# Substitutions in an antibody Fv against a Gilliamella DUF7336 domain

The surface covered by this antibody combined a patch of β-strand side chains, several of them hydrophobic, with acidic loops and a positively charged stretch of helix. It belonged to a DUF7336 domain-containing protein from Gilliamella, and the sequence used may represent a single domain of that protein.

Target sequence: MQKIYYLYHVRYEDTDDEDVKVIGIYSSRKQAKLAIERMKKKPGFIDFPDDFQIIQDVINREGWLEGFVTC

Starting Fv: VH: EVQLVQSGAEVKKPGESLNISCKASGYDITDYEIAWVRQLPGKGLEWMGIIKPIKNDTRYSPSFQGQVTISADKSISTAYLQWRSLKASDSAVYYCARDLGILRAHDLWGRGTLVTVSS VL: QSVLTQPPSVSGAPGQRVTISCAGSSSNISAGSDFYWYQQLPGTAPKLLIYGNSNRPSGVPDRFSGSKSGTSASLAITGLQAEDEADYYCQSVDTTGGRLRVFGTGTKVTVL

In silico complex, binder last:
Amino acid sequence: MQKIYYLYHVRYEDTDDEDVKVIGIYSSRKQAKLAIERMKKKPGFIDFPDDFQIIQDVINREGWLEGFVTC
Amino acid sequence: EVQLVQSGAEVKKPGESLNISCKASGYDITDYEIAWVRQLPGKGLEWMGIIKPIKNDTRYSPSFQGQVTISADKSISTAYLQWRSLKASDSAVYYCARDLGILRAHDLWGRGTLVTVSS
Amino acid sequence: QSVLTQPPSVSGAPGQRVTISCAGSSSNISAGSDFYWYQQLPGTAPKLLIYGNSNRPSGVPDRFSGSKSGTSASLAITGLQAEDEADYYCQSVDTTGGRLRVFGTGTKVTVL
Repeated sequence: MQKIYYLYHVRYEDTDDEDVKVIGIYSSRKQAKLAIERMKKKPGFIDFPDDFQIIQDVINREGWLEGFVTC
Repeated sequence: EVQLVQSGAEVKKPGESLNISCKASGYDITDYEIAWVRQLPGKGLEWMGIIKPIKNDTRYSPSFQGQVTISADKSISTAYLQWRSLKASDSAVYYCARDLGILRAHDLWGRGTLVTVSS
Repeated sequence: QSVLTQPPSVSGAPGQRVTISCAGSSSNISAGSDFYWYQQLPGTAPKLLIYGNSNRPSGVPDRFSGSKSGTSASLAITGLQAEDEADYYCQSVDTTGGRLRVFGTGTKVTVL
């Protein structure tokens, strides 16, 4: 299966002030890590450079079609 | 191979210190978090706490706050669970587990470290 | 009081369906919280069985299924097999004072 990589930025993780931003979707962990290096230098992220998370998922996942899934 | 390799079984006396380890192999430890889980003999799983190695940021379950120290050394891809003074009630199996951060799942587990504390 | 309460045991004959409940304390578990399930075979480490309420990791048979309702969750095992004899734990997050992970009290599944 082809894997995809979501990149998140999560400030104050596991607190009432937790703040989650979706940065992008990438074709590899390497590409997501390169994006982290670019984003670390931008306003809003420069003070929170260690708060990125890469979440692996698979493309074209089936077997759990409920509601509005289009494949 | 992606795995968590835990240090070997320990036999200790009450009052002694202990530091057990959990080495991440085959993946970048700074991409994930590491949780510690206790299992007393014949009992269920107890979530103890977690570290995010890249930040060296730790959080503890209230039951374990002040009872143990969780730490990590990124340079050798290793997390630690430490006691300053063991009690007989600390006899248990201790697991480390990879935590997926915002997903909150423990998708990879070590084999456990048996700690026996007796006089 | 346990934040996530499971029955101590359930049993079934081979081929039957069993379900395991995981009752969340509404003061600790929010309606938006996700649930996770772990299987612990005798003498082994736990293994992730279900994540995000109903998703199976690769290698977990489709006879295992999870669901959620409000602050509670359920694991179903259909076509029960001898190798399913194990302890099962749910997990969620406790939203009081943070989002710390918490395990359920555990359920022993016996295959008759």

All structures and binding effects described here were computed, and none was measured. Residues are numbered sequentially along each chain, without an antibody numbering scheme. In each round, a script made substitutions in the baseline, the best design up to that point.

In the starting model, heavy I102 and L103 of CDR-H3 lay against the strands. Heavy K52, K55, R59 and R104, along with light R99 and R101, met the acidic loops, while heavy D28, D31 and Y32 faced target R29 and K33 on the helix.

## Round 1: heavy K55H/R104L and light R99I/R101K

The predicted effect of these four substitutions was strongly negative, and the baseline was kept. Heavy K55 had formed a salt bridge with target D51, heavy R104 with D14 and E18, and light R101 with D14. Light R99 had lain along the same loop, hydrogen-bonding to its backbone. The variant could not be placed reliably, but removing so much positive charge opposite acidic loops was a plausible cause.

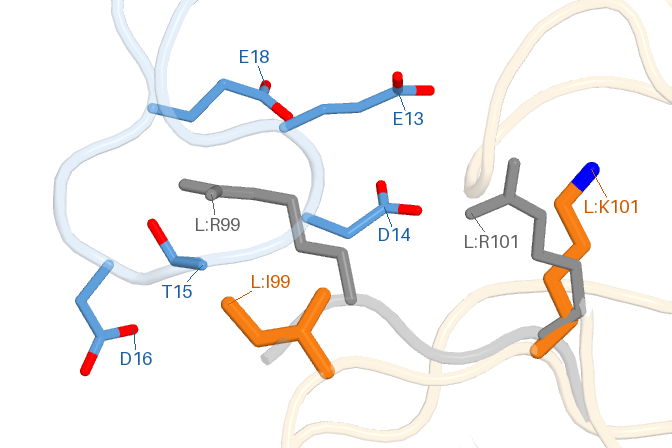
Light R99I/R101K laid onto the earlier pose near target E13, D14, T15, D16 and E18, with old side chains gray, new ones orange and target residues blue. The close-ups each come from a single predicted structure, whose polar contacts are dashed; a bond that most other predictions lack is treated as absent in the text.

## Round 2: heavy E33F/I102A and light T95S

This variant ranked far lower than the baseline and was discarded. Heavy E33 had sat near the like charges of target E13 and D14, and light T95 had made no consistent contact. Heavy I102 had packed against target V10, V20, Q53 and I55, a surface that alanine would scarcely cover. No dependable pose emerged, and the three effects could not be separated.

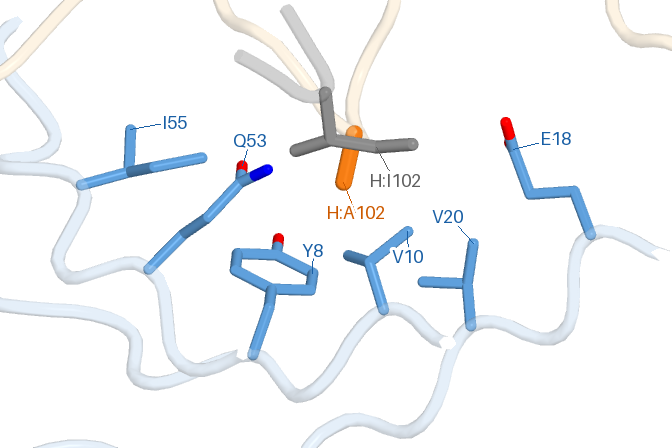
Heavy I102A with target Y8, V10, E18, V20, Q53 and I55.

## Round 3: heavy I102A

Alone, heavy I102A was expected to hurt binding greatly, so isoleucine stayed. The binding mode again became uncertain. Alanine could in principle retain the backbone hydrogen bond to target Q53, which suggested that the loss lay in side-chain packing against the strands.

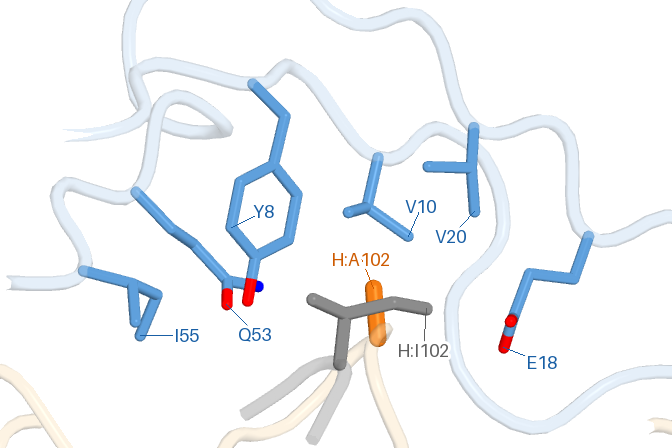
The single substitution heavy I102A beside target Y8, V10, V20 and I55.

## Round 4: heavy K52H

Histidine at heavy 52 ranked lower and was not retained. The lysine had formed a salt bridge with target E13. Histidine is shorter and mostly uncharged at neutral pH, so it probably suited these acidic surroundings less well, although the model was too uncertain to show its contacts.

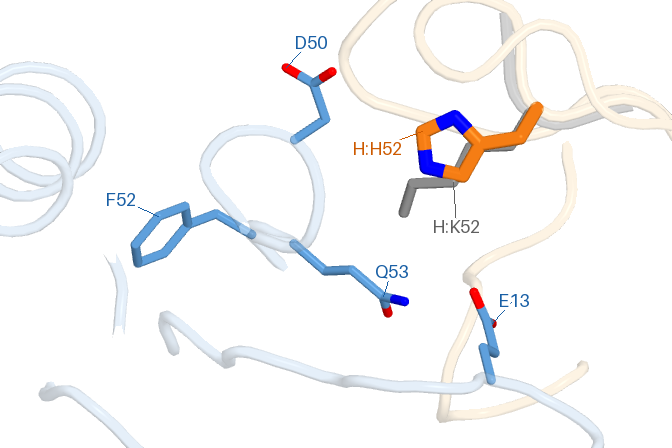
Heavy K52H among target E13, D50, F52 and Q53.

## Round 5: heavy I102V

For heavy I102V the predicted effect was negative, though less so than for alanine, and the baseline stood. Valine keeps isoleucine's branching but lacks one carbon. No reliable pose was obtained, yet the order of isoleucine, valine and alanine suggested that the patch around target V10 and V20 needed enough hydrophobic volume to cover it.

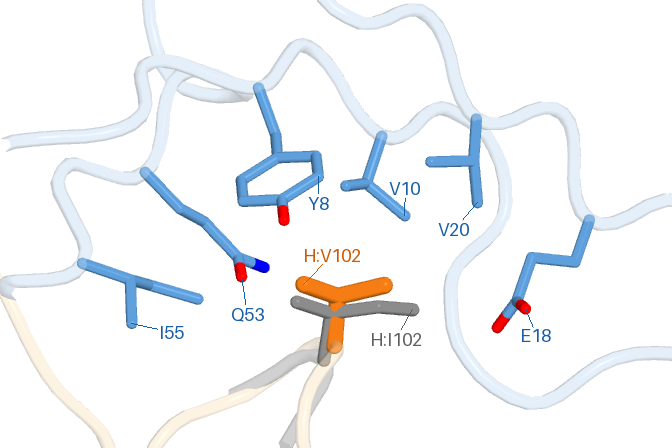
Heavy I102V facing target Y8, V10, V20, Q53 and I55.

## Round 6: heavy E33D/G101E/R104V and light Y51F

Together these substitutions were expected to hurt considerably, and none was kept. Heavy E33D preserved a negative charge near target E13 and D14, while heavy G101E added another where glycine had grazed E13 and Q53. Heavy R104V removed the partner of target D14 and E18. Light Y51, in the framework, had only brushed target R61. Charge repulsion was a reasonable inference, but there was no trustworthy pose to confirm it.

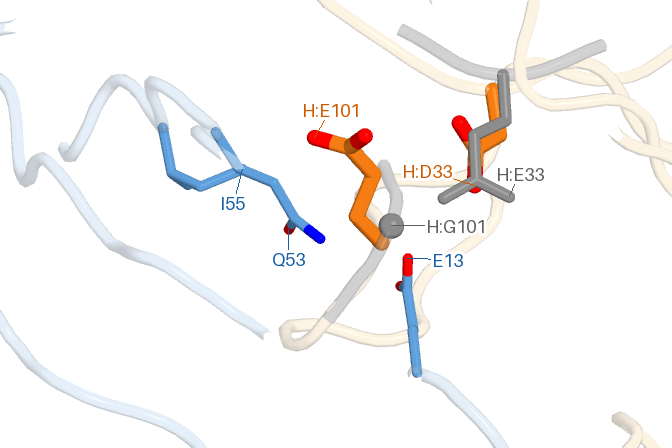
Heavy G101E/E33D near target E13, Q53 and I55.

## Round 7: light R56Q

Light R56Q ranked about level with the baseline, which remained in place. Neither side chain at this CDR-L2 position held a steady contact with the target. A hydrogen bond appeared between light Y51 and target R61, without an evident benefit.

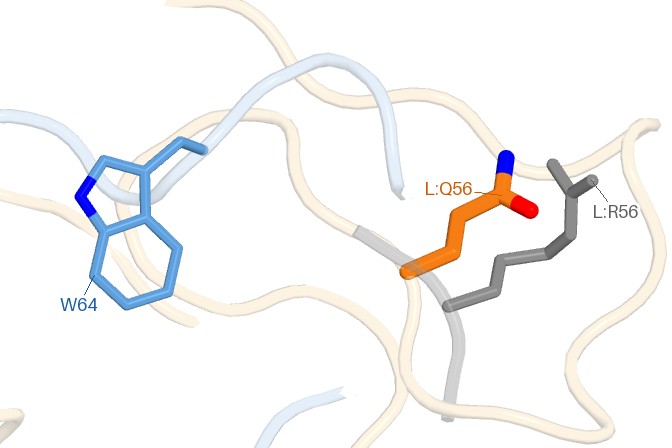
Light R56Q with target W64.

## Round 8: heavy E33R

The predicted effect of heavy E33R was strongly positive, and the variant became the baseline. Glutamate had placed a negative charge beside target E13 and D14, whereas arginine formed salt bridges with both and packed against E13. Turning repulsion into attraction apparently outweighed the loss of packing between heavy R59 and target D14, and between heavy I102 and target Q53.

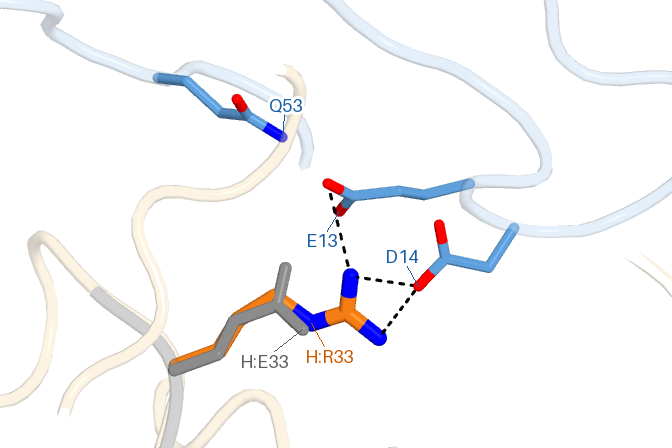
Heavy E33R beside target E13, D14 and Q53.

## Round 9: heavy K55Y and light N55Y/G98V

This combination ranked far lower and was dropped. Heavy Y55 packed against and hydrogen-bonded to target D50, but the lysine's salt bridge to D51 was gone. Light N55Y exchanged a hydrogen bond to target R61 for packing against W64, and light 98 remained marginal. The pose shifted, and heavy R33 lost its salt bridge to target D14 and its packing against E13.

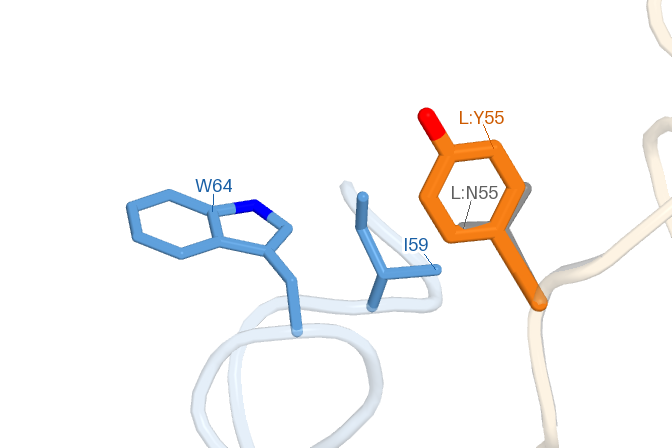
Light N55Y near target I59 and W64, with the old binder laid onto the new pose.

## Round 10: heavy K55Y

By itself, heavy K55Y was expected to hurt badly, so lysine was retained. Tyrosine packed against target D50 without replacing the salt bridge to D51. As in round 9, the pose moved, heavy R33 lost the same contacts, and heavy I54 left target D50. Heavy R59 gained a salt bridge to target D14 and heavy D31 packed against R29, but in this background those gains apparently fell short.

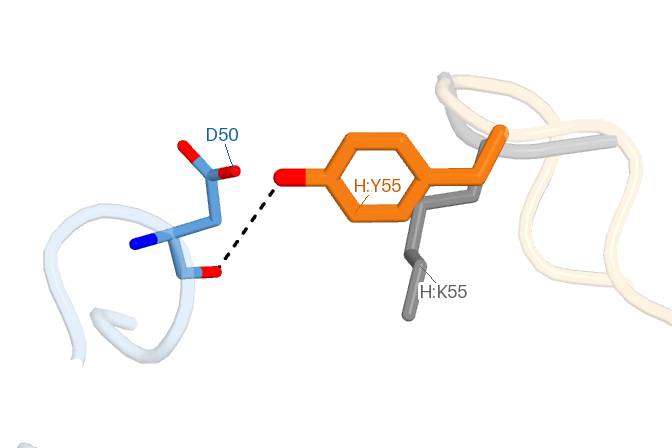
Heavy K55Y beside target D50, with the old binder superimposed on the new pose.

## Round 11: heavy D28T/G101D/L103Y

The predicted effect was large and negative, leaving the baseline unchanged. Heavy D28T removed the charge that paired with target K33, and heavy L103Y put a larger ring where leucine had packed against target I55. Heavy G101D, like G101E earlier, introduced an acid near target E13. With no credible pose, the loss could not be assigned to any one substitution.

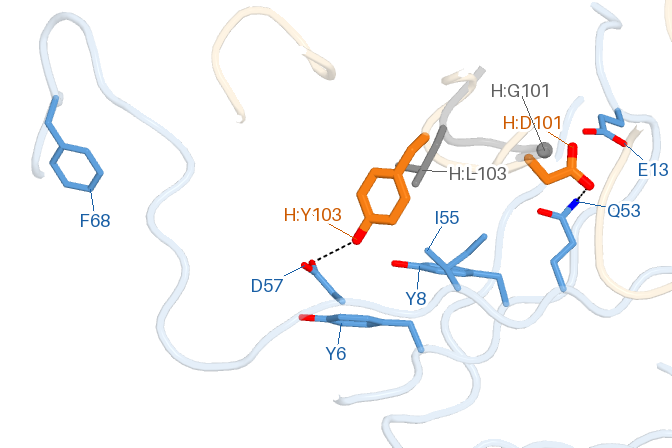
Heavy L103Y/G101D with target Y6, Y8, E13, Q53, I55, D57 and F68.

## Round 12: heavy L100R

Arginine at heavy 100 ranked far lower than leucine and was rejected. Leucine had only skimmed target Q53 and I55, and arginine likewise skimmed I55 and Q56, so the contacts did not explain the result. Leucine may have helped to support the shape of CDR-H3.

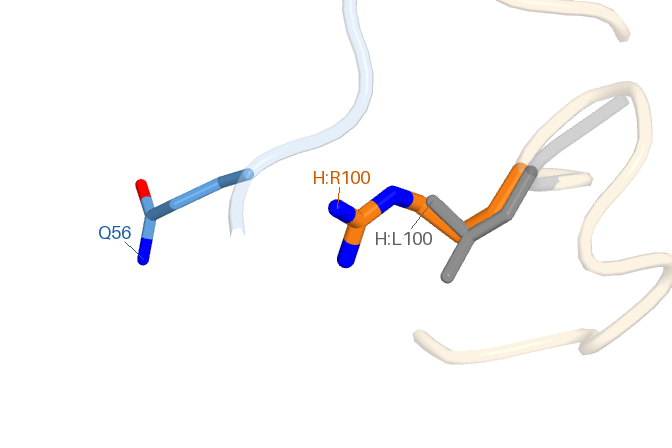
Heavy L100R near target Q56.

## Round 13: heavy K52R/K55Y/I102L/R104K

These four substitutions were expected to help, and all entered the baseline. Heavy K52 had by now been only loosely engaged, whereas R52 hydrogen-bonded to the backbone of target D50, against which heavy Y55 packed. Heavy L102 kept isoleucine's contacts with target Y8, V10, V20 and Q53 and also reached F68. Heavy K104 added target E13 to its salt bridges with D14 and E18.

In the shifted pose, light V93 and T95 packed against target D14 and T15, while the salt bridges from heavy D28 to target K33 and heavy R33 to D14 were lost. No single substitution could be credited. Since K55Y had ranked far lower alone, its effect seemed to depend on its companions.

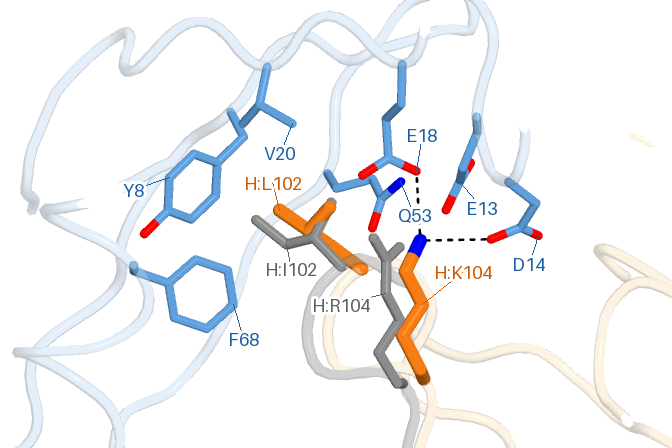
Heavy I102L/R104K with target Y8, E13, D14, E18, V20, Q53 and F68.

## Round 14: heavy Y32S/L102N/L103W and light G52K

The variant ranked far lower and was set aside. Heavy Y32S lost the hydrogen bond to target R29, and as the pose moved, heavy D31 lost its salt bridge to K33. Heavy N102 still touched target Y8, V10 and V20, but offered that largely nonpolar patch a polar amide. Heavy W103 spread across target Y6, Y8, I55 and D57, while light 52 stayed out of contact. The broader reach of tryptophan did not rescue the combination.

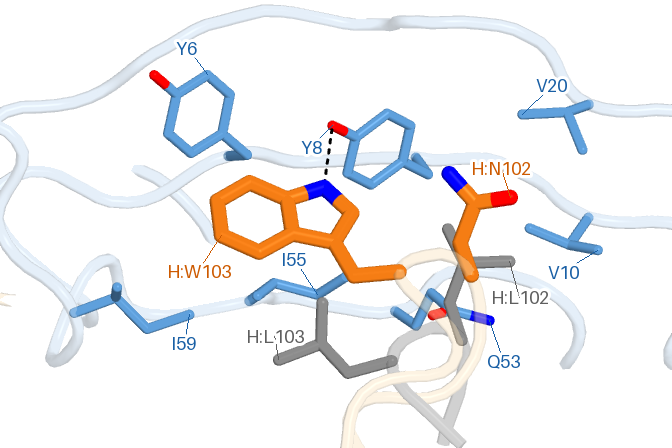
Heavy L102N/L103W against target Y6, Y8, V10, V20, Q53, I55 and I59.

## Round 15: heavy N56G/A105R and light L100R

Here the predicted effect was positive, and the three substitutions were carried forward. None of the new residues contacted the target steadily, although light L100 had grazed D14. Neighbouring light R99 gained a hydrogen bond to the backbone of target E13 and packing against T15, while heavy K104 lost its salt bridge to E13. The benefit was presumably indirect, perhaps from loop adjustment or added positive charge near an acidic target.

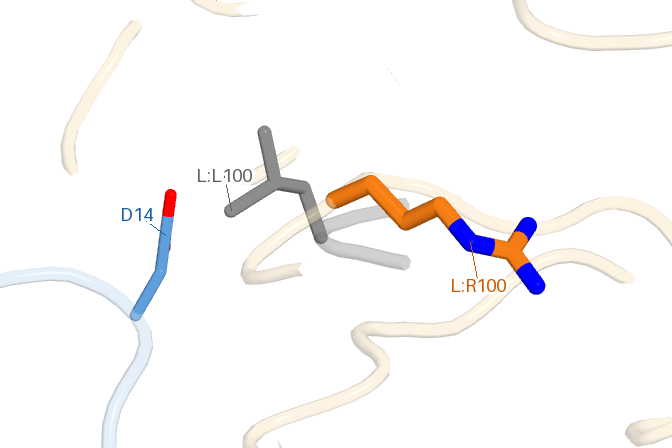
Light L100R near target D14.

## Round 16: heavy L102Y and light N55H/R56K

This set was expected to hurt substantially, and the baseline was kept. Heavy Y102 preserved leucine's contacts and also reached target I55, while the light substitutions gave up faint contacts with target G63 and L65. These changes did not account for so large a drop. A rigid ring may have fitted the strands poorly, but it was not tested alone.

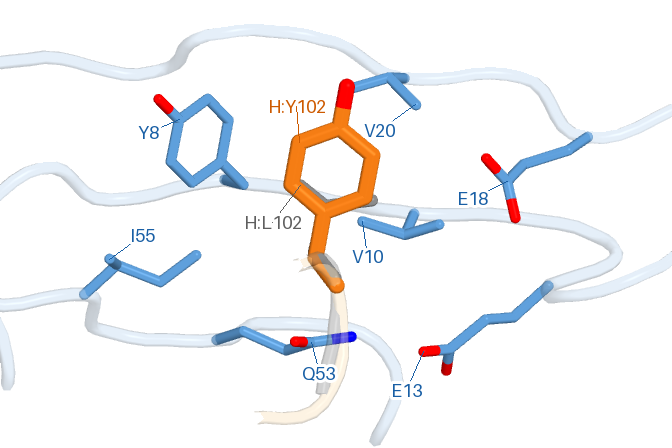
Heavy L102Y with target Y8, V10, E13, E18, V20, Q53 and I55.

## Round 17: heavy Y55K

Restoring lysine at heavy 55 had a strongly negative predicted effect, so tyrosine stayed. The salt bridges from heavy K55 to target D51 and heavy D28 to K33 returned. However, heavy R52 traded its backbone hydrogen bond at target D50 for a salt bridge with E13, heavy R59 lost its bridge to D14, and heavy D31 stopped packing against R29. Read with round 10, this suggested that lysine suited the earlier arrangement of contacts and tyrosine the later one.

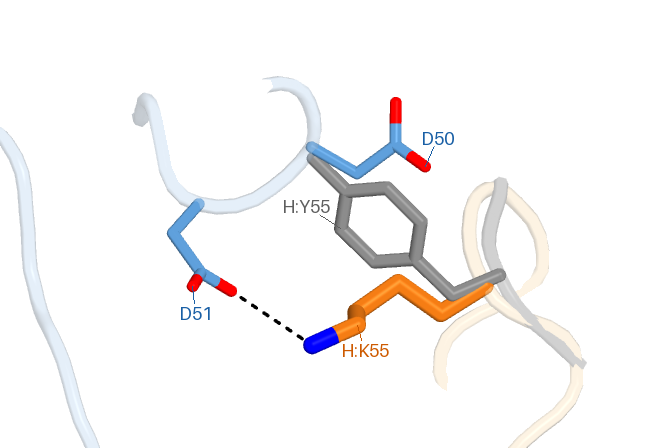
Heavy Y55K beside target D50 and D51, with the old binder laid onto the new pose.

## Round 18: heavy Y55K/G56S/L102V/K104R

These substitutions ranked far lower and were not adopted. Heavy V102 and R104 kept the target partners of the residues they replaced, and heavy S56 made no lasting contact. Heavy K55 again paired with target D51, the pose shifted, and the losses at heavy D31, R52 and R59 recurred. Y55K alone had produced a large drop, so the other effects remained unresolved.

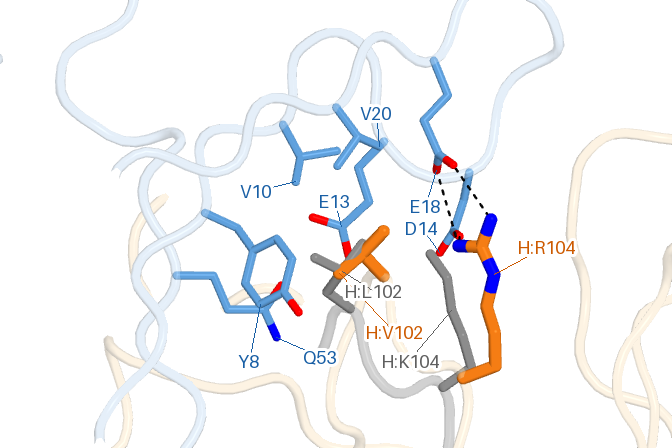
Heavy L102V/K104R with target Y8, V10, E13, D14, E18, V20 and Q53.

## What the target wanted from a binder

The best design came from round 15. It carried heavy E33R/K52R/K55Y/N56G/I102L/R104K/A105R and light L100R, ranked far higher than the start, and had a confidently predicted interface.

Final Fv: VH: EVQLVQSGAEVKKPGESLNISCKASGYDITDYRIAWVRQLPGKGLEWMGIIRPIYGDTRYSPSFQGQVTISADKSISTAYLQWRSLKASDSAVYYCARDLGLLKRHDLWGRGTLVTVSS VL: QSVLTQPPSVSGAPGQRVTISCAGSSSNISAGSDFYWYQQLPGTAPKLLIYGNSNRPSGVPDRFSGSKSGTSASLAITGLQAEDEADYYCQSVDTTGGRRRVFGTGTKVTVL

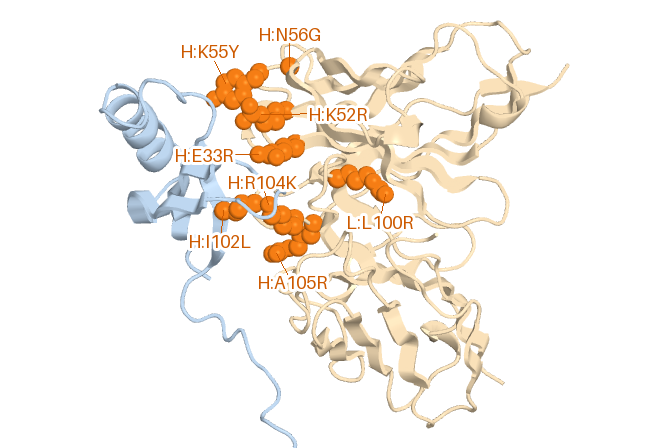
The whole final complex, with the target pale blue, the binder pale orange and the side chains that differ from the start as orange spheres.

The predictions favored positive side chains around the acidic loop: heavy R33 opposite target E13, heavy K104 opposite D14 and E18, and heavy R59 and light R101 opposite D14. Light R99, V93 and T95 packed along that loop, and light S30 and T95 hydrogen-bonded to target D16. At the helix the charges were reversed, with heavy D31 pairing with target R29 and K33, and heavy Y32 hydrogen-bonding to R29.

On the strands, the models favored leucine or isoleucine at heavy 102, covering target Y8, V10 and V20 while its backbone bonded to Q53. Heavy L103 remained against target I55. Beside target D50, heavy R52 and Y55 were favored as part of a set, and the preference at heavy 55 depended on the rest of the design.

The predictions argued against an acid at heavy 33, smaller residues at heavy 102, histidine at heavy 52 and arginine at heavy 100. Acids at heavy 101, uncharged residues at heavy 104, and asparagine or tyrosine at heavy 102 also appeared unfavorable, although they were tried only in combinations.